# Designing a minibinder against CtsR

The binder covers a mostly helical surface of CtsR, a transcriptional regulator from Bacillota. Nonpolar side chains run across this surface, with charged residues and a short loop alongside them.

Target sequence: MWSLADEMENWIKELLGAAEEGVVELRRSELASRFSCVPSQVTYVLTTRFVPERGYRVESHRGAGGYIRIVKLPRTDCRARLASRVGNRLSEREALSLVADLCRAGLIDEAAGRYLALVLRDEALGLPAALAAEVRARMLFTLLANV

Starting binder, 94 residues: MKKKKKKKRDFYLEILFFQLKRGAIFPILIRRGNKEAEKIFKKELKKVNKQFKKMKKKAKKIGDKELDEFLENFIKEMKKEMKYAKKQIKKKLQ

Co-folded model of the target and the binder:
């Protein structure tokens, strides 16, 4: 079952995919009109679905005419942002959150993400807690250096 | 045909993350280089050798020559890394 937000997200992604520079310029009113919704619903989609954690940036331009610019971020920016969250130790919860964000950013596919989530769990590692946290951090750091 | 291709991809993913896990564990154990690290390393060696047997069985069931060759090379290289890690941990215990 697809929500209005899902439909709007998919349409914007199609526009970004067709754009040579990965940049789309739109007005909130154009989106609201196209999807027969109120401007606050457009703002909701932009602020929840097109965030840096997912590989996007939304820029609002105030000048005459006013518009929004949606930018698909380079993989290196997404990688660097996620890498900054990896310290010397990661709890199971932190590691799984990072895996989810890796998937959302398109750095790994869903199948790889599910398998990675399984191998990062305490029961799969089978190591003392402090060592497991260190191993998870090194695993994700190494993965991020190679995506 | 679709099933075989998916099984092959899933198996490559299993090998990749097995390597990722061991590539994290071995350097950390070498750095610690104490009696506890040696105990954990010995347990990990047993797990790894058991997993090699399981991987060989899975590869045979898939029946792909390219996959078999990849797995053989992977096991060979992993055994070299295990030998190296064992040597380095022993050095630090002396």
């Amino acid at each position: 079952m697809w929500s209005l937000a899902d439909e709007m997200e998919n349409w914007i992604k199609e526009l970004l995919g067709a754009a040579e520079e990965g940049v789309v310029e739109l007005r909130r009113s154009e989106l609201a009109s196209r999807f027969s919704c109120v401007p606050s619903q457009v703002t909701y989609v932009l602020t929840t679905r097109f965030v840096p954690e997912r590989g996007y940036r939304v820029e609002s331009h105030r000048g005459a005419g006013g518009y929004i610019r949606i930018v698909k971020l380079p993989r290196t920016d997404c990688r660097a942002r996620l890498a900054s969250r990896v310290g010397n130790r990661l709890s199971e919860r932190e590691a799984l959150s990072l895996v989810a964000d890796l998937c959302r950013a398109g750095l790994i596919d869903e199948a790889a993400g599910r398998y990675l989530a399984l191998v990062l769990r305490d029961e799969a590692l089978g190591l003392p807690a402090a060592l497991a946290a260190e191993v998870r951090a090194r695993m994700l750091f190494t993965l991020l250096a190679n995506v | 045909m679709k099933k075989k291709k998916k099984k092959k991809r899933d198996f490559y993913l299993e090998i990749l993350f097995f390597q990722l896990k061991r590539g994290a564990i071995f350097p950390i154990l070498i750095r610690r280089g104490n009696k506890e690290a040696e105990k954990i390393f010995k347990k990990e060696l047993k797990k790894v050798n058991k997993q090699f047997k399981k991987m060989k069985k899975k590869a045979k069931k898939i029946g792909d020559k390219e996959l078999d060759e990849f797995l053989e090379n992977f096991i060979k290289e992993m055994k070299k890394e295990m030998k190296y890690a064992k040597k380095q941990i022993k050095k630090k215990l002396q």

Each candidate makes one or more replacements in the best binder so far, the incumbent, and only a candidate that improves on it is carried forward. All structures and outcomes here are computed, and none has been tested in the laboratory.

## 1. L13A + L29N

Q: What happens with L13A + L29N in the binder's first helix?

A: The pair is predicted to diminish binding sharply. L13 rests on the target's A111 and A112, while L29 only grazes target L131. The candidate has no dependable pose. Alanine may be too short to cover the small nonpolar patch, but asparagine could share the blame.

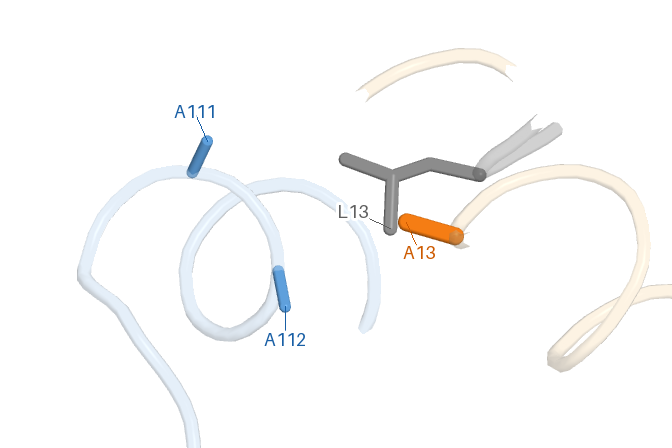
L13A beside target A111 and A112, with the old side chain gray, the new one orange and target residues blue. Throughout, dashed lines are the polar contacts of just the one model drawn; a bond that most other predictions lack is treated as absent in the text.

## 2. A24I + E81Q

Q: How does A24I + E81Q fare?

A: It is predicted to diminish binding greatly. Binder A24 lies against target R138 and M139, whereas E81, in the third helix, has no lasting target contact. The candidate cannot be placed reliably. Crowding by the branched isoleucine is the likelier cause, though it is not tested alone.

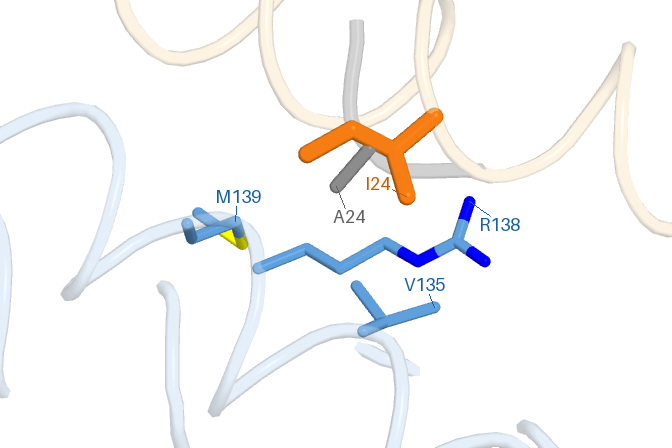
A24I with target V135, R138 and M139.

## 3. I28F

Q: What does I28F do on its own?

A: This replacement is predicted to diminish binding severely. Binder I28 nestles against target E134, V135 and R138, and with phenylalanine the pose becomes uncertain. Both side chains are nonpolar, so the rigid ring's size or shape probably misfits this spot.

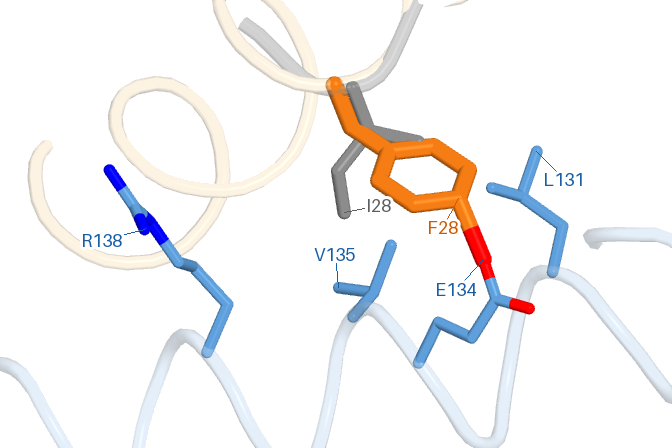
I28F among target L131, E134, V135 and R138.

## 4. F17M

Q: What is the effect of F17M?

A: F17M is predicted to boost binding and becomes the incumbent. Binder F17 touches target A112, Y115, L116 and V119. Methionine keeps all but A112 here, and binder D10 and L13 now also meet target Y115. A flexible nonpolar chain may let the first helix settle more closely than the ring allows.

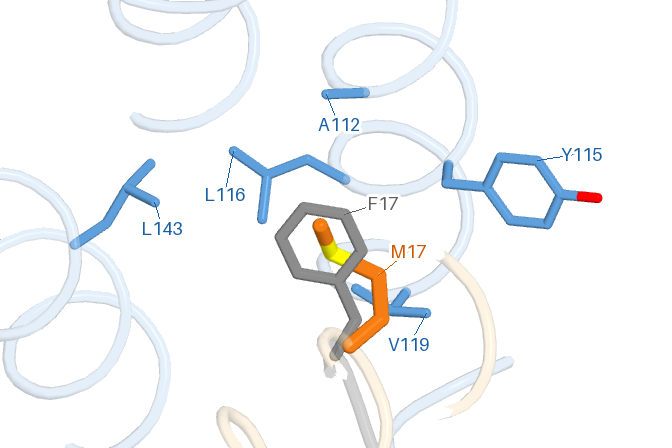
F17M with target A112, Y115, L116, V119 and L143.

## 5. R9W + I25T

Q: How does R9W + I25T compare with the incumbent?

A: Together they are predicted to diminish binding steeply. Binder R9 sits near the similarly charged target R114, and I25 leans on target L127 and V135. No trustworthy pose emerges. Threonine's hydroxyl would suit those nonpolar neighbours poorly, although the bulky tryptophan may also matter.

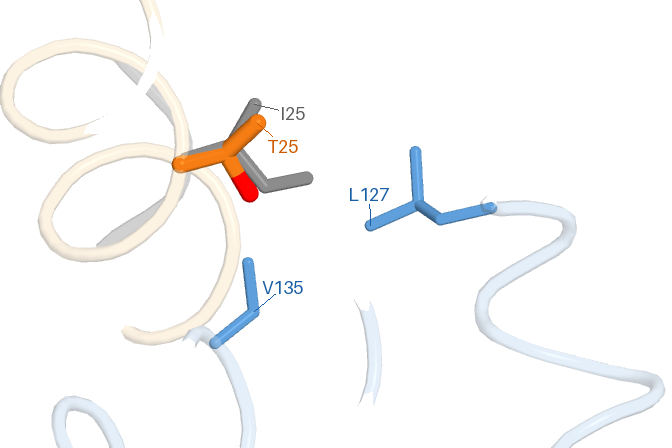
I25T beside target L127 and V135.

## 6. K47R

Q: What follows from K47R in the second helix?

A: The change is predicted to diminish binding. Binder K47 only brushes L125 and G126 of the target loop, while arginine hydrogen-bonds to the L125 backbone. The contacts do not explain the setback, and an added hydrogen bond evidently need not improve a design.

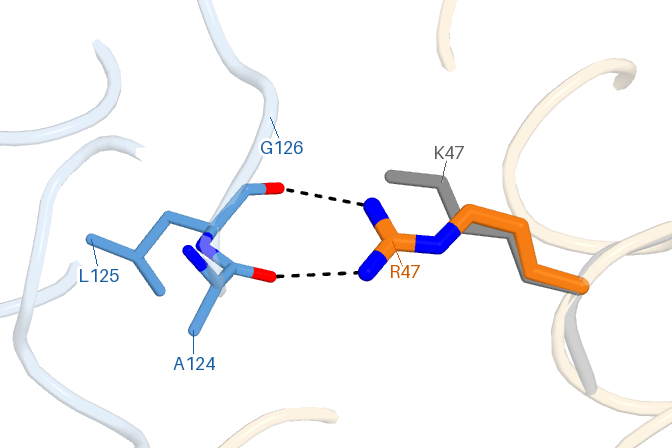
K47R near target A124, L125 and G126, with the old binder laid onto the new pose.

## 7. E14N + G23R + E44D

Q: What comes of E14N + G23R + E44D?

A: The trio is predicted to diminish binding by a wide margin. The original residues touch the target only lightly: E14 at Y115, G23 at R138, and E44 at L125 and L127. The candidate's placement is unreliable. Arginine could bring bulk and positive charge too near target R138, but the effects cannot be separated.

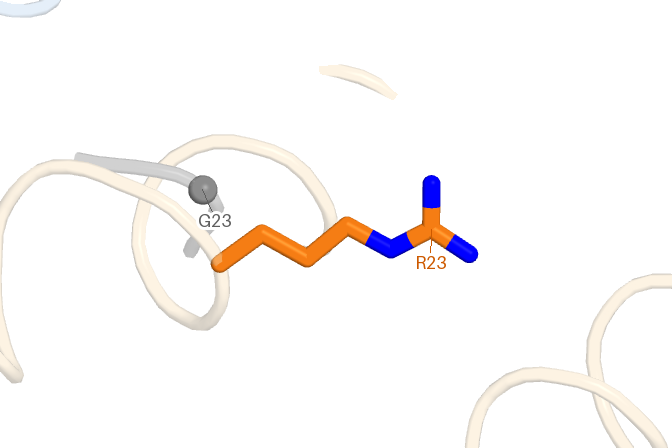
G23R laid onto the earlier design's pose, with no target residue close enough to draw.

## 8. R9Y

Q: How does the binder respond to R9Y?

A: Tyrosine is predicted to boost binding, and it joins M17 in the incumbent. The binder's arginine holds a positive charge near target R114. Tyrosine removes it, lies against target D109 and hydrogen-bonds to it. Relieved repulsion and the new contact plausibly both help. Since an aromatic ring can fit here, suspicion in candidate 5 shifts toward I25T, though tryptophan is larger.

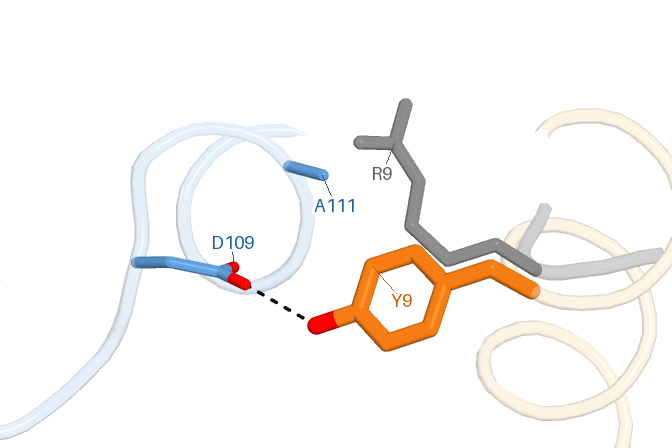
R9Y beside target D109 and A111.

## 9. K21Q + R31D

Q: Where does K21Q + R31D leave the design?

A: This pair is predicted to boost binding, and both replacements are kept. Binder K21 hydrogen-bonds to the backbone of target A124 and touches L125. Glutamine bonds instead to the target's V119 backbone and rests on V119 and M139, nonpolar surroundings that may prefer a neutral amide.

Binder R31 forms a salt bridge with target E134 but lies near the positive R138. Aspartate makes no stable target contact, giving up attraction and repulsion alike. Binder K47 also gains a hydrogen bond to the target's L125 backbone. Neither replacement can take the credit alone.

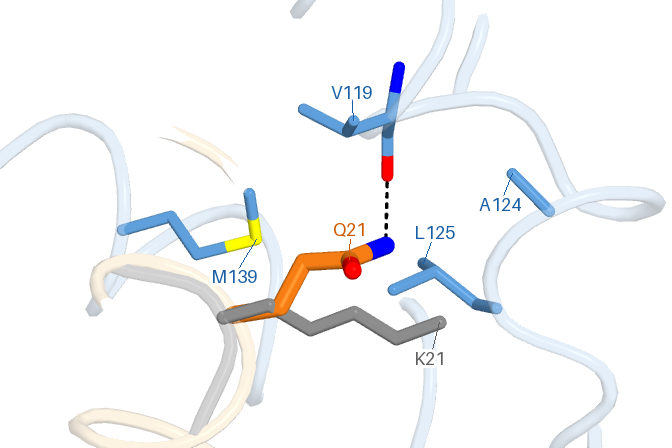
K21Q with target V119, A124, L125 and M139.

## 10. D10E + P27E + I28V

Q: What does D10E + P27E + I28V achieve?

A: The combination is predicted to boost binding and becomes the incumbent. Binder D10 merely lies against target Y115. The longer glutamate keeps that contact, hydrogen-bonds to Y115 and forms a salt bridge with target R114. At binder position 27, glutamate turns proline's contact with target R138 into a salt bridge, and may also regularize the helix. V28 retains isoleucine's contacts with target L131, E134 and V135 but releases R138.

Elsewhere, binder L20 reaches target L143, binder K6 no longer crowds the like charge of target R114, and binder K47 loses its backbone bond. Pairing acids with the target's arginines is a reasonable explanation, but no replacement is isolated.

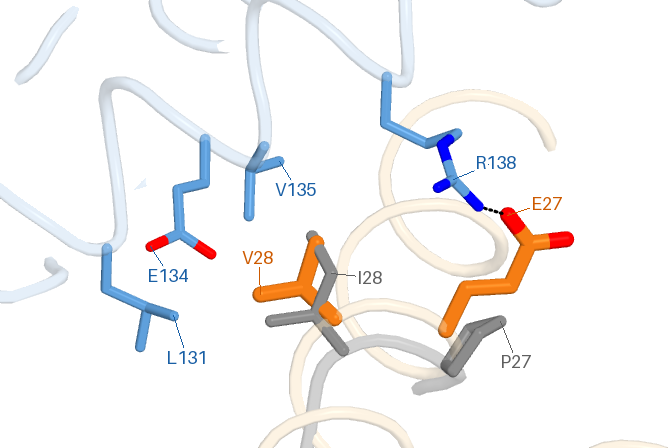
I28V and P27E with target L131, E134, V135 and R138.

## 11. E44Q

Q: What difference does E44Q make?

A: It is predicted to leave binding about the same, so the incumbent stays. Binder E44 skims target L127. Glutamine sits against it and hydrogen-bonds to the target backbone at L125 and G126, but binder I40 loses target L131. Gain and loss may cancel.

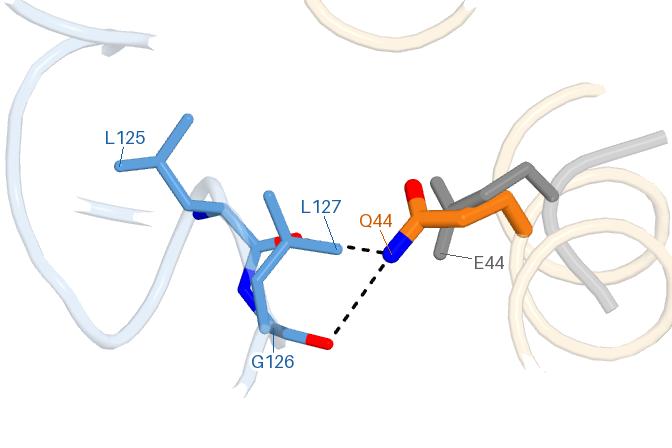
E44Q beside target L125, G126 and L127.

## 12. I40L

Q: How does I40L affect the interface?

A: Predicted binding is essentially unchanged, and the replacement is not adopted. Binder I40 touches target L131, whereas leucine touches target P128. One nonpolar contact appears to substitute for another.

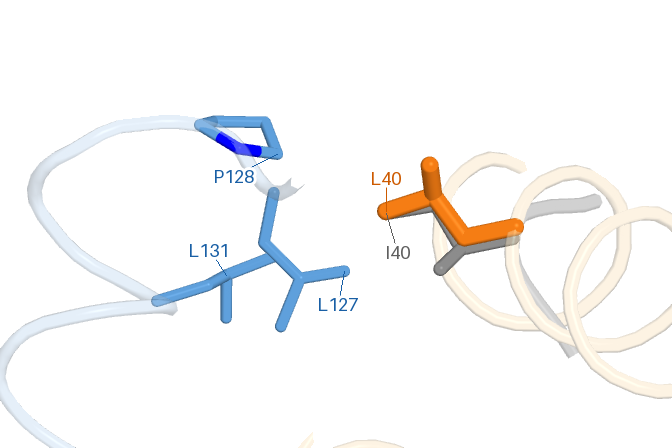
I40L with target L127, P128 and L131.

## 13. K86A

Q: What about K86A in the third helix?

A: Binding is predicted to hold steady, and the incumbent remains. Neither lysine nor alanine at this binder position engages the target consistently, which fits the neutral result.

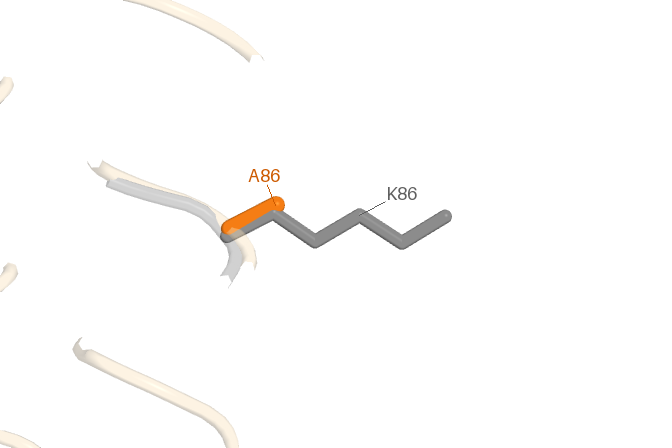
K86A, with no target residue near enough to be shown.

## 14. Y9S + L20I + I25L

Q: What results from Y9S + L20I + I25L?

A: These replacements are predicted to diminish binding heavily. Serine loses the binder tyrosine's hydrogen bond and packing with target D109. Binder L20 spans target M139, T142 and L143, but isoleucine, which branches nearer the backbone, retains only M139. Binder L25 keeps target L127 and V135 and adds L131.

The damage spreads: binder E10 loses its salt bridge to target R114 and hydrogen bond to Y115, and binder Q21 stops packing against target V119. The lost contacts implicate positions 9 and 20 more than 25, without settling the cause.

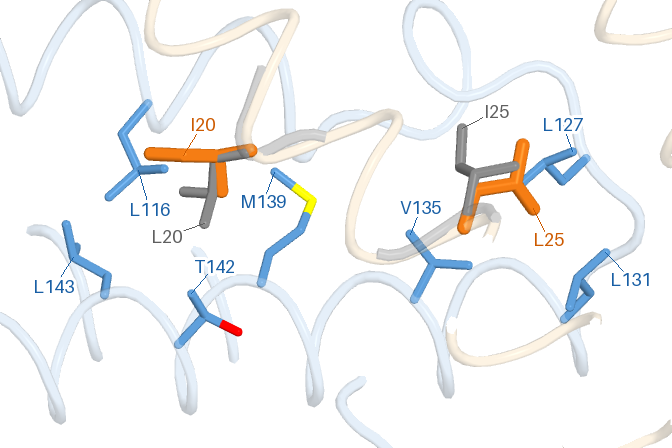
I25L and L20I with target residues including L127, L131, V135, M139, T142 and L143.

## 15. L13H + A24L + K47S

Q: How does L13H + A24L + K47S perform?

A: It is predicted to diminish binding drastically. In the incumbent, L13 covers target A111, A112 and Y115, A24 meets target R138 and M139, and K47 just reaches the target loop. The candidate has no convincing pose. Histidine may be too polar and leucine too large for their sites. That echoes candidates 1 and 2, although neither position is ever changed alone.

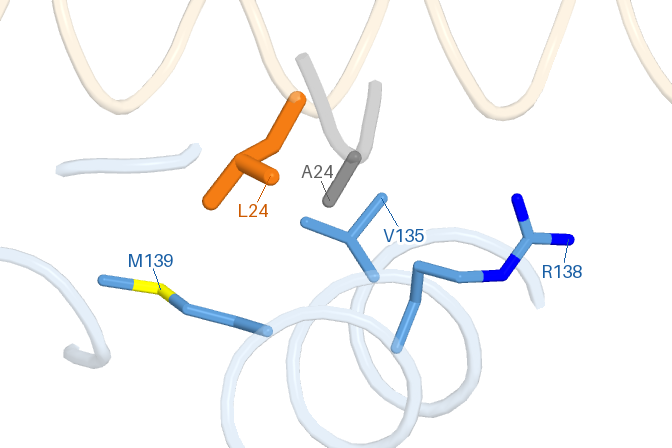
A24L with target V135, R138 and M139.

## 16. L67V

Q: What does L67V bring?

A: No real change in binding is predicted, so L67 stays. This third-helix position has no persistent target contact with either side chain, and the binder seems to tolerate the smaller one.

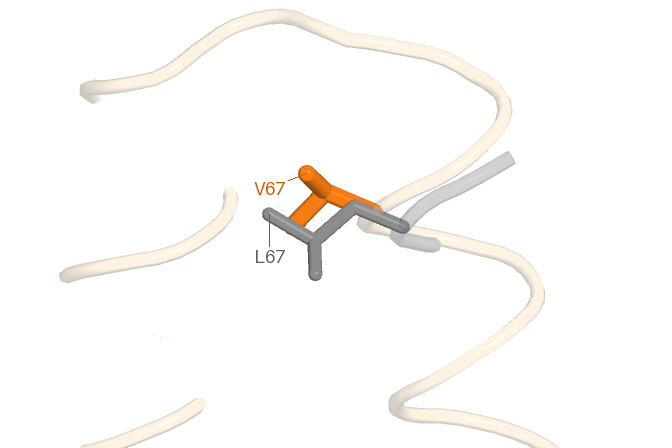
L67V, with no target residue within drawing range.

## 17. E44Q + E77A + L93I

Q: How does E44Q + E77A + L93I turn out?

A: The candidate is predicted to bind about as well as the incumbent and does not displace it. As in candidate 11, binder Q44 bonds to the target backbone at L125 and G126 and rests on L127, while binder I40 loses target L131. Binder positions 77 and 93 have no regular target contact before or after, and appear to add little.

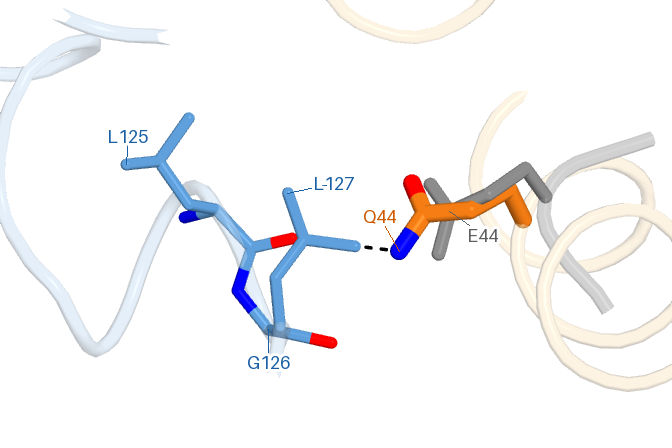
E44Q next to target L125, G126 and L127.

## The best design

The overall best is candidate 10, carrying R9Y + D10E + F17M + K21Q + P27E + I28V + R31D. It is predicted to bind far better than the start, and its interface is modelled with confidence.

Final binder: MKKKKKKKYEFYLEILMFQLQRGAIFEVLIDRGNKEAEKIFKKELKKVNKQFKKMKKKAKKIGDKELDEFLENFIKEMKKEMKYAKKQIKKKLQ

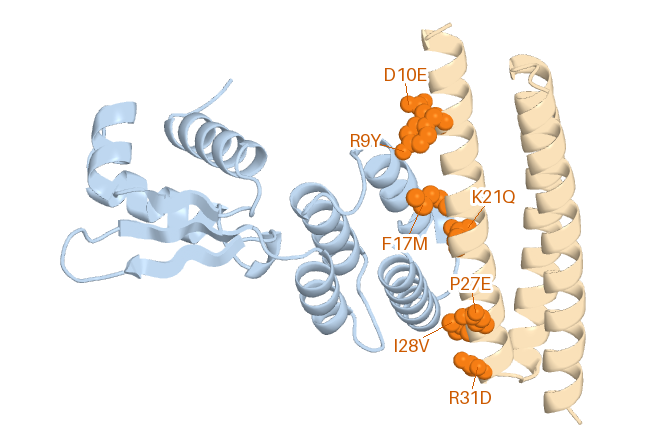
The whole final complex, with the target pale blue, the binder pale orange and side chains that differ from the start as orange spheres.

## What this target wants

The predictions favor an interface carried by the binder's first helix, with nonpolar side chains of modest size along its centre. Binder L13 and M17 cover the target patch around A112 and Y115, and L20 spans target M139, T142 and L143. A small A24 meets target R138 and M139, while I25 and V28 flank target V135.

Around this core, they favor matched polar groups: binder Y9 for target D109, neutral Q21 for the target's V119 backbone, and acidic E10 and E27 for target R114 and R138. Binder R32 retains a salt bridge with target E134, despite lying near target R89. Of the adopted replacements, only F17M and R9Y are supported individually.

The predictions argue against phenylalanine at binder position 28, prefer methionine to it at 17, and disfavor arginine at 47. More tentatively, avoid bulk at 24, small or polar residues at 13, threonine at 25, isoleucine at 20, and positive charges facing the target's arginines. Extra hydrogen bonds to the target loop bring no predicted benefit on their own, and neither do the conservative swap at binder position 40 or the isolated changes in the third helix.